# Redesigning a nanobody against an S4 domain protein

The target is an RNA-binding S4 domain-containing protein from Actinomycetaceae.

Target sequence: MDLPEIEVSLPIKLGQFVKLASLAESGAQARELIQDGCIKVNGEEETRRGYQLSAGDVVELDVPGTRLAVRVAAL

Starting nanobody, numbered sequentially along the chain: EVQLVESGGGLVQPGGSLRLSCAASGGKKIVGGLGWFRQAPGKEREFVAAILWFGSRTAYADSVKGRFTISADNSKNTAYLQMNSLKPEDTAVYYCAKKNPGSGYDWGQGTLVTVSS

Every structure and outcome described here is a computational prediction, not a measurement.

## Trial 1: F54G

Q: The binder's F54, in CDR2, rests against Q29 on a target helix. What happens when its ring is removed?

A: The design ranks higher, and F54G enters the baseline. G54 only grazes Q29, while the binder's L52 gains contact with the target's L33. A bulky ring may be a poor partner for polar glutamine, and glycine may let the loop settle into a better fit.

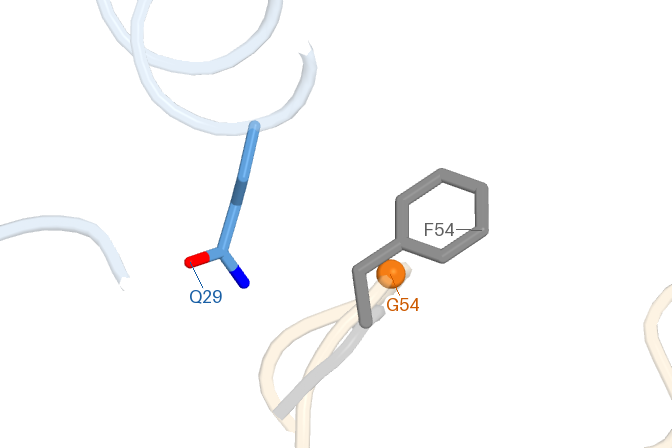
F54G beside target Q29, with the old side chain in gray, the new one in orange and the target in blue. Throughout, dashed lines are the polar contacts of just the one model drawn; the description keeps to bonds found in a majority of the models.

## Trial 2: G55S

Q: Next door, the binder's G55 lightly brushes the target's E25 and Q29. How does serine fare here?

A: Predicted affinity falls, so glycine stays. S55 lies against E25, but the binder's R57 loses its backbone hydrogen bond to E25 and its contact with target L61. The added side chain seems to disturb a useful neighbor.

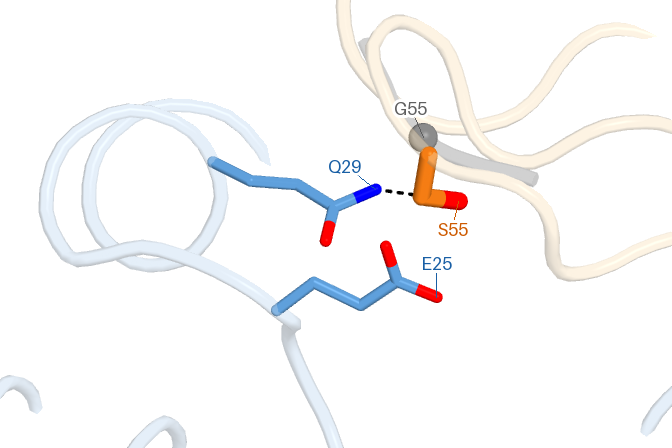
G55S with target E25 and Q29.

## Trial 3: R57K

Q: The binder's R57, in CDR2, hydrogen-bonds to the backbone of target S22, uses its own backbone to bond with E25, and leans on L61. Can lysine do the same job?

A: This replacement is predicted to be deleterious and is dropped. K57 only skims S22 and E25, and the binder's L52 loses target L33. Lysine keeps the positive charge, so what matters is probably arginine's longer reach and its flat guanidinium group, rich in hydrogen-bond donors.

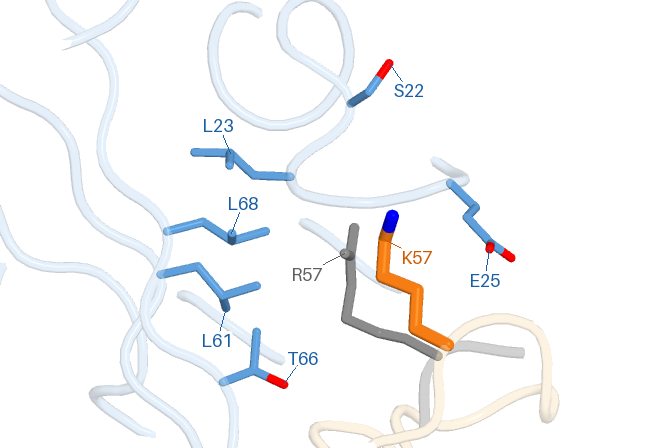
R57K with target residues including S22, E25 and L61.

## Trial 4: V31S and P101A

Q: The binder's V31, in CDR1, touches target E32, and its P101, in CDR3, sits against target D36. What comes of replacing both?

A: The pair ranks far higher, and both replacements join the baseline. S31 keeps the E32 contact and hydrogen-bonds to D36. A101 forms a backbone-to-backbone hydrogen bond with D36, and the backbone of binder G32 bonds to that residue too.

Serine brings a hydroxyl, and alanine has the backbone NH that proline lacks. Both plausibly suit this acidic helix, but the trial cannot divide the credit.

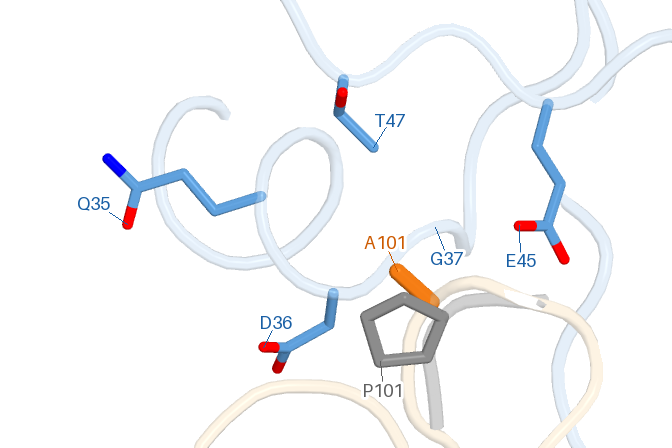
P101A with target residues including Q35, D36 and G37.

## Trial 5: G54S

Q: The binder's G54 makes only glancing contact with target Q29. What does a small polar side chain do there?

A: The design ranks lower, and G54 remains. Serine gets no better hold on Q29, while the binder's R57 gains a hydrogen bond to the backbone of target L23 but loses L61. Since glycine outranks both phenylalanine and serine, backbone freedom may be what this position needs.

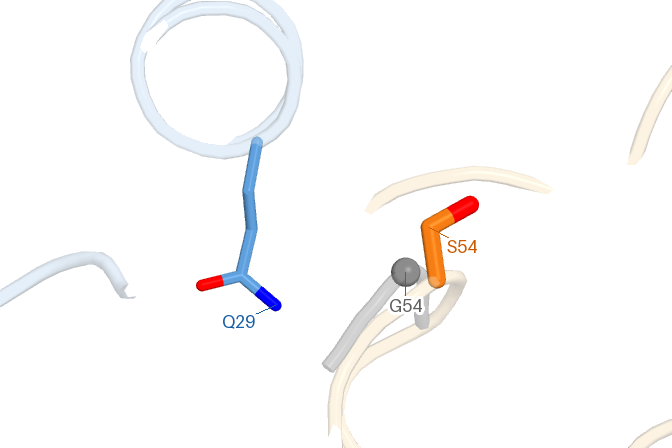
G54S beside target Q29.

## Trial 6: G33V

Q: The binder's G33, in CDR1, is just within reach of the target's C38, V63 and P64. What is the effect of valine?

A: Predicted affinity rises, and G33V is carried forward. V33 nestles against C38 and V63, the binder's K99 also reaches V63, and its R57 bonds to the backbone of target L23. The binder's S31 and G32 lose their hydrogen bonds to D36, and its A50 leaves P64. Filling space over a hydrophobic patch apparently outweighs those losses.

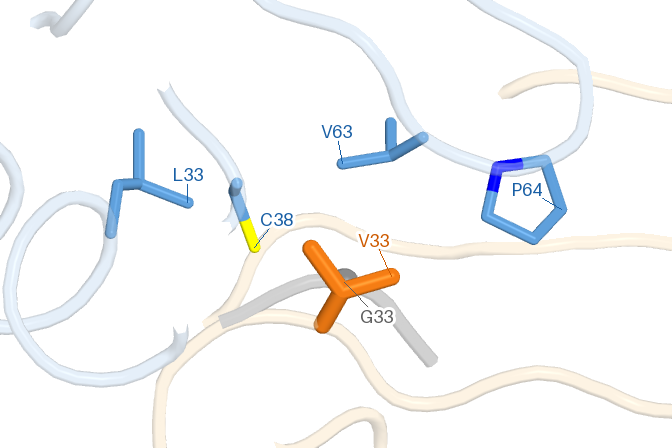
G33V with target L33, C38, V63 and P64.

## Trial 7: N100R

Q: The binder's N100, in CDR3, hardly meets target D36. Does a positive charge near this aspartate change anything?

A: The replacement is predicted to be neutral, and the baseline keeps asparagine. R100 is just as loosely associated with D36 and forms no salt bridge. An opposite charge nearby seems to count for little unless the side chain engages it.

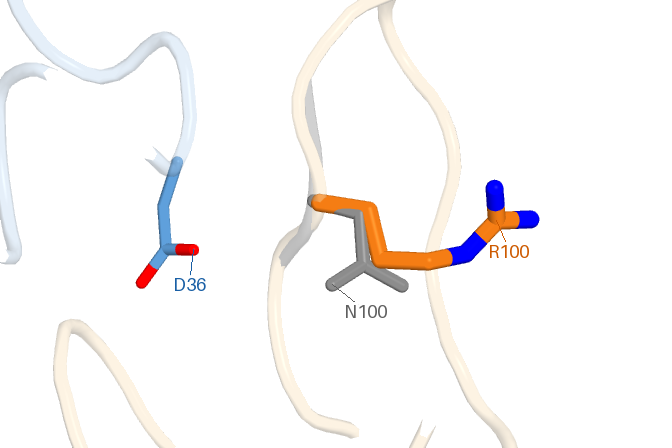
N100R near target D36.

## Trial 8: G55E and S103D

Q: The binder's G55 brushes target E25 and Q29, while S103, in CDR3, brushes target E45. How do acidic residues fare at both positions?

A: Predicted affinity falls sharply, and neither is kept. E55 hydrogen-bonds to Q29 but presses against the like-charged E25, while D103 stays at the fringe of E45. Other contacts rearrange: the binder's V33 trades C38 for P64, and its framework F47 loses P64 and G65. Charge repulsion may contribute, as may the loss of glycine, but the two replacements cannot be separated here.

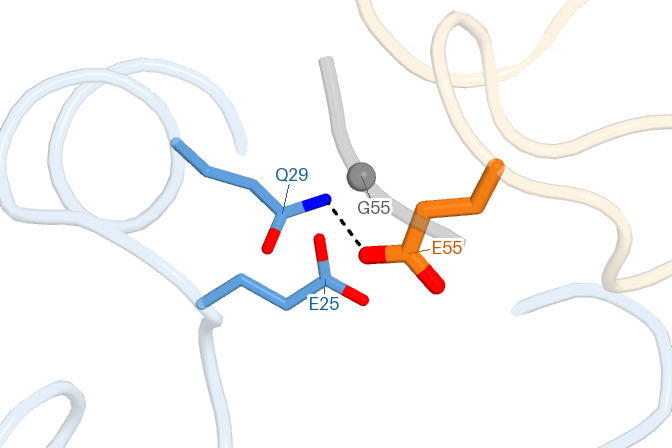
G55E with target E25 and Q29.

## Trial 9: G55S

Q: The baseline has changed since trial 2, though binder G55 still skirts target E25 and Q29. What does serine do in this setting?

A: This time the design ranks far lower, so G55 stays. S55 has no consistent contact with the target. The binder's V33 slips from C38 and V63 to P64, which its F47 loses. Such distant changes suggest that a side chain at 55 shifts how the whole nanobody sits, even without a charge.

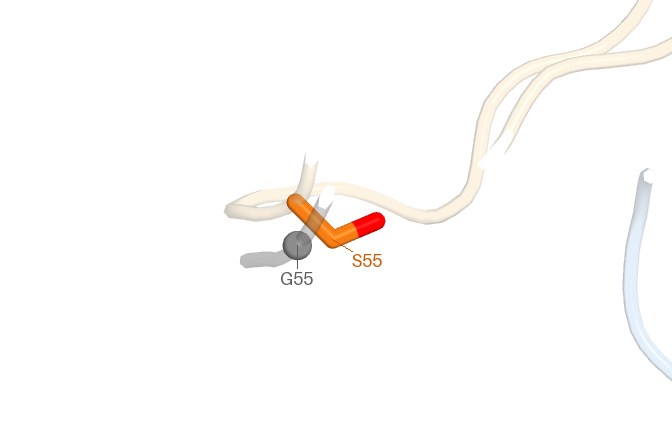
G55S, with the old binder superimposed on the new pose.

## Trial 10: K98R

Q: The binder's K98, in CDR3, forms a salt bridge with target D36. Is arginine interchangeable with it?

A: K98R is predicted to be deleterious and is set aside. R98 keeps the salt bridge, while neighboring K99 loses contact with target V63. The bulkier head group may fit less comfortably, but the contacts alone do not clearly explain the drop.

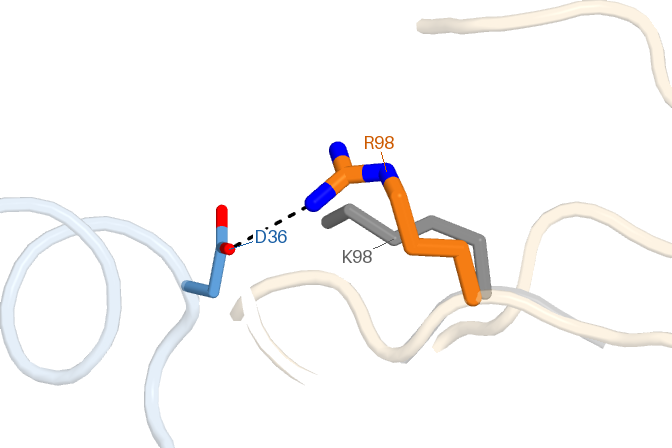
K98R with target D36.

## Trial 11: K99S

Q: The binder's K99 hydrogen-bonds to the backbone of target G37 and lies along C38 and V63. What follows from shortening it to serine?

A: Predicted affinity falls, and lysine is retained. S99 gives up those contacts and hydrogen-bonds to D36. The binder's S31 and G32 also bond to D36 again, and its S103 backbone bonds to E45. These gains apparently cannot replace lysine's combination of a long hydrocarbon stem for the hydrophobic patch and a polar tip.

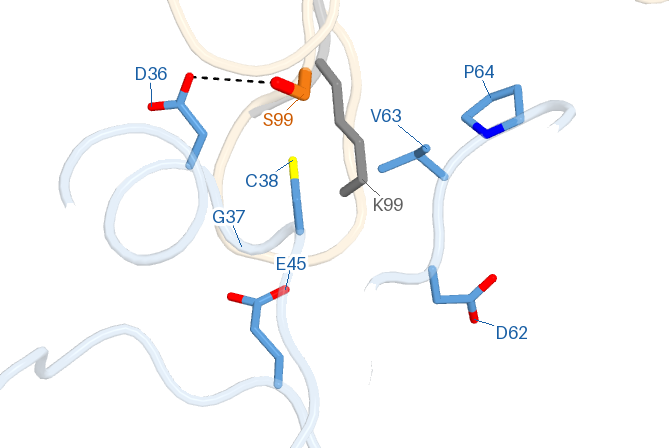
K99S with target residues including D36, G37, C38 and V63.

## Trial 12: G55S and S56D

Q: The binder's G55 grazes target E25 and Q29, and S56 hydrogen-bonds to E25 through both backbone and side chain. What happens when they change together?

A: The design ranks far lower, leaving the baseline unchanged. Neither new residue stays in touch with the target, and the binder's S31, V33 and F47 lose E32, C38 and P64, respectively. Aspartate is an unlikely partner for E25, but G55S alone already causes a large drop, so the cost of S56D is unknown.

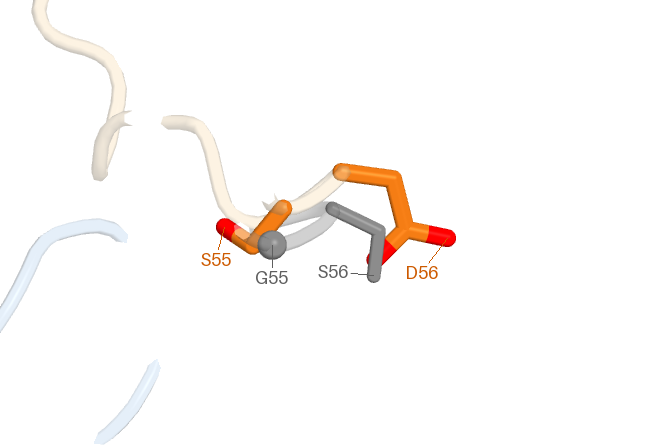
S56D and G55S, with the old binder superimposed on the new pose.

## Trial 13: K29R and G55S

Q: The binder's K29, in CDR1, makes no lasting target contact, while G55 lightly touches target E25 and Q29. How does this pair of replacements do?

A: It is predicted to be strongly deleterious, and both are discarded. Binder R29 and S55 stay clear of the target, and the contacts lost elsewhere match those in trial 12. The shared G55S is the likely cause, and K29R shows no sign of offsetting it.

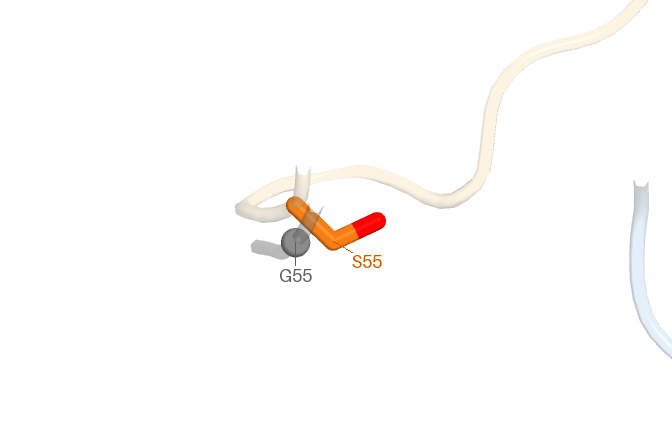
G55S, with the old binder overlaid on the new pose.

## Trial 14: R57Y

Q: The binder's R57 now hydrogen-bonds to the backbones of target S22 and L23, bonds to E25 through its own backbone, and contacts L61. What does an aromatic ring do in its place?

A: Predicted affinity falls steeply, so arginine stays. Y57 keeps the L61 contact but none of the hydrogen bonds, and the binder's S31 loses target E32. Together with the lysine result, this suggests that neither bulk nor charge is enough: the target loop seems to favor arginine's arrangement of donors.

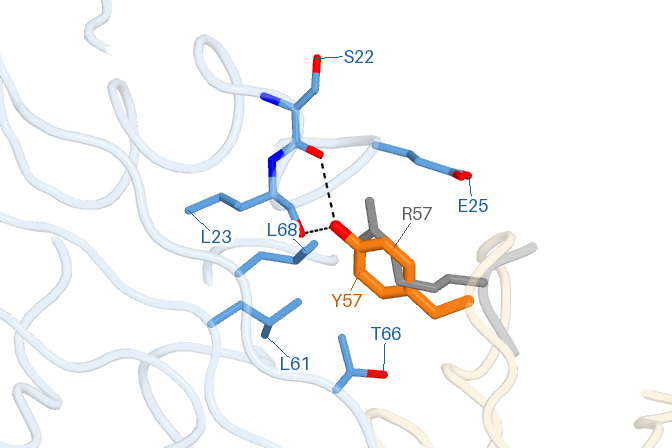
R57Y with target residues including S22, L23, E25 and L61.

## Trial 15: G55A

Q: Alanine adds only a methyl group to binder G55, at the edge of target E25 and Q29. How does the design respond?

A: It ranks far lower, and the replacement is dropped. A55 makes no sustained target contact, the binder's V33 loses C38, and its F47 loses P64 and G65. Every replacement tried here accompanies a decline, so the loop may need a backbone shape or a close approach that only glycine allows.

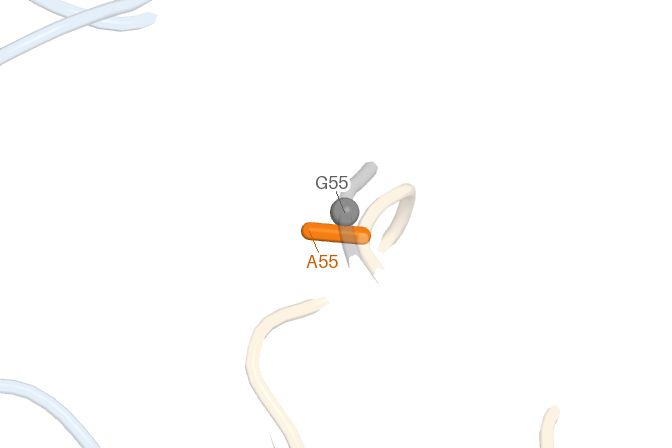
G55A, with the old binder superimposed on the new pose.

## Trial 16: A59L

Q: The binder's A59, in CDR2, sits against target G65. Does a larger hydrophobic side chain make a difference?

A: The ranking is essentially unchanged, and the baseline keeps alanine. L59 holds G65 and extends to T66, while the binder's K99 loses V63. There appears to be room for leucine, but the extra contact brings no net predicted benefit.

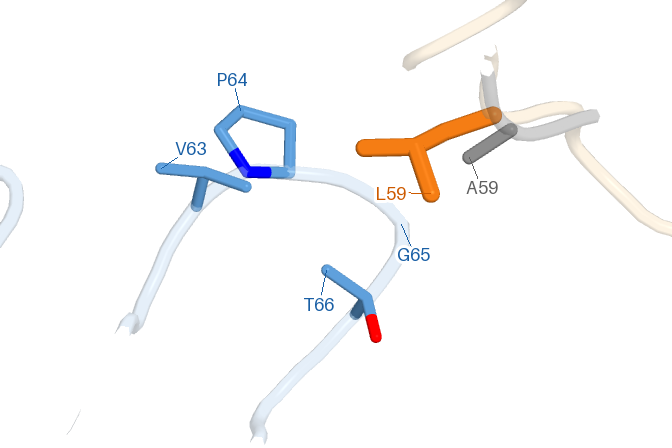
A59L with target V63, P64, G65 and T66.

## Trial 17: S31G

Q: The binder's S31 rests on target E32. What happens without its side chain?

A: Predicted affinity holds about level, and serine stays. G31 only brushes E32 and D36, while the backbone of binder G32 gains a hydrogen bond to target E32. That bond may compensate, or the serine may simply contribute little in this baseline.

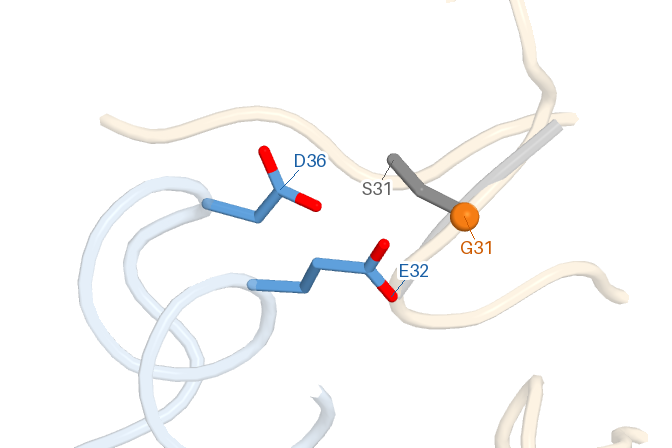
S31G with target E32 and D36.

## Trial 18: K99S and Y105F

Q: The binder's K99 engages target G37, C38 and V63, while Y105, in CDR3, only just reaches target P64. What is the result of changing both?

A: The combination ranks lower and is not adopted. F105 settles against P64, while S99 again trades lysine's contacts for a hydrogen bond to D36. K99S is also predicted to be deleterious alone, so it probably drives the decline, and Y105F does not make up for it.

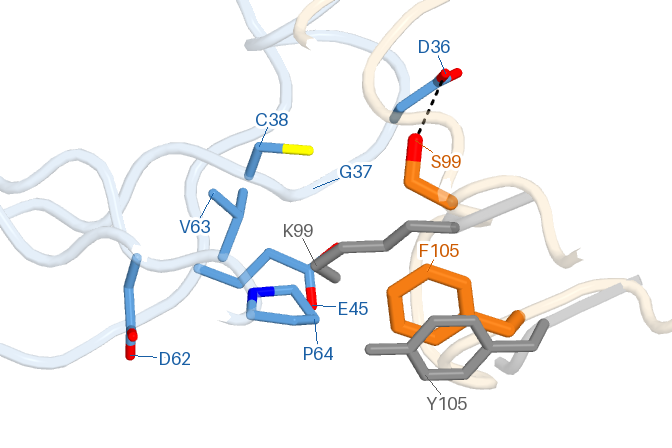
K99S and Y105F with target residues including D36, C38, V63 and P64.

## The final design

The best design overall is the baseline from trial 6, carrying V31S, G33V, F54G and P101A. It ranks far higher than the starting nanobody, and its interface is predicted with confidence.

Final sequence: EVQLVESGGGLVQPGGSLRLSCAASGGKKISGVLGWFRQAPGKEREFVAAILWGGSRTAYADSVKGRFTISADNSKNTAYLQMNSLKPEDTAVYYCAKKNAGSGYDWGQGTLVTVSS

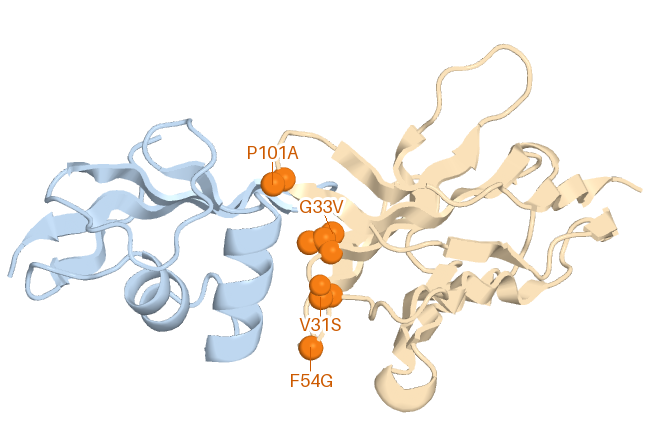
The whole final complex, with the target in pale blue, the binder in pale orange and side chains that differ from the start as orange spheres.

## What this target wants from a binder

The predictions favor hydrophobic cover for the target's C38, V63, P64 and G65. The binder supplies it with valine at 33, the long stem of K99 and the framework rings F37 and F47. Nearby, binder L52 meets target L33.

Around that patch, they favor well-placed polar groups. Binder R57 bonds to the loop at target S22 to E25, supported by S56, and K98 pairs with target D36. The backbones of binder W53, A101 and G102 bond to target Q29, D36 and E45, respectively. Small residues appear to suit binder positions 31 and 101, though their benefit is seen only together. Glycine is preferred at 54 and especially at 55.

The models argue against side chains at those two glycines, against shortening K99, and against replacing R57 or K98, even with the same charge. Acidic residues facing the target's E25 and E45 look unpromising, although they are tried only in combinations. Extra charge at binder position 100 and extra bulk at 59 bring no predicted gain.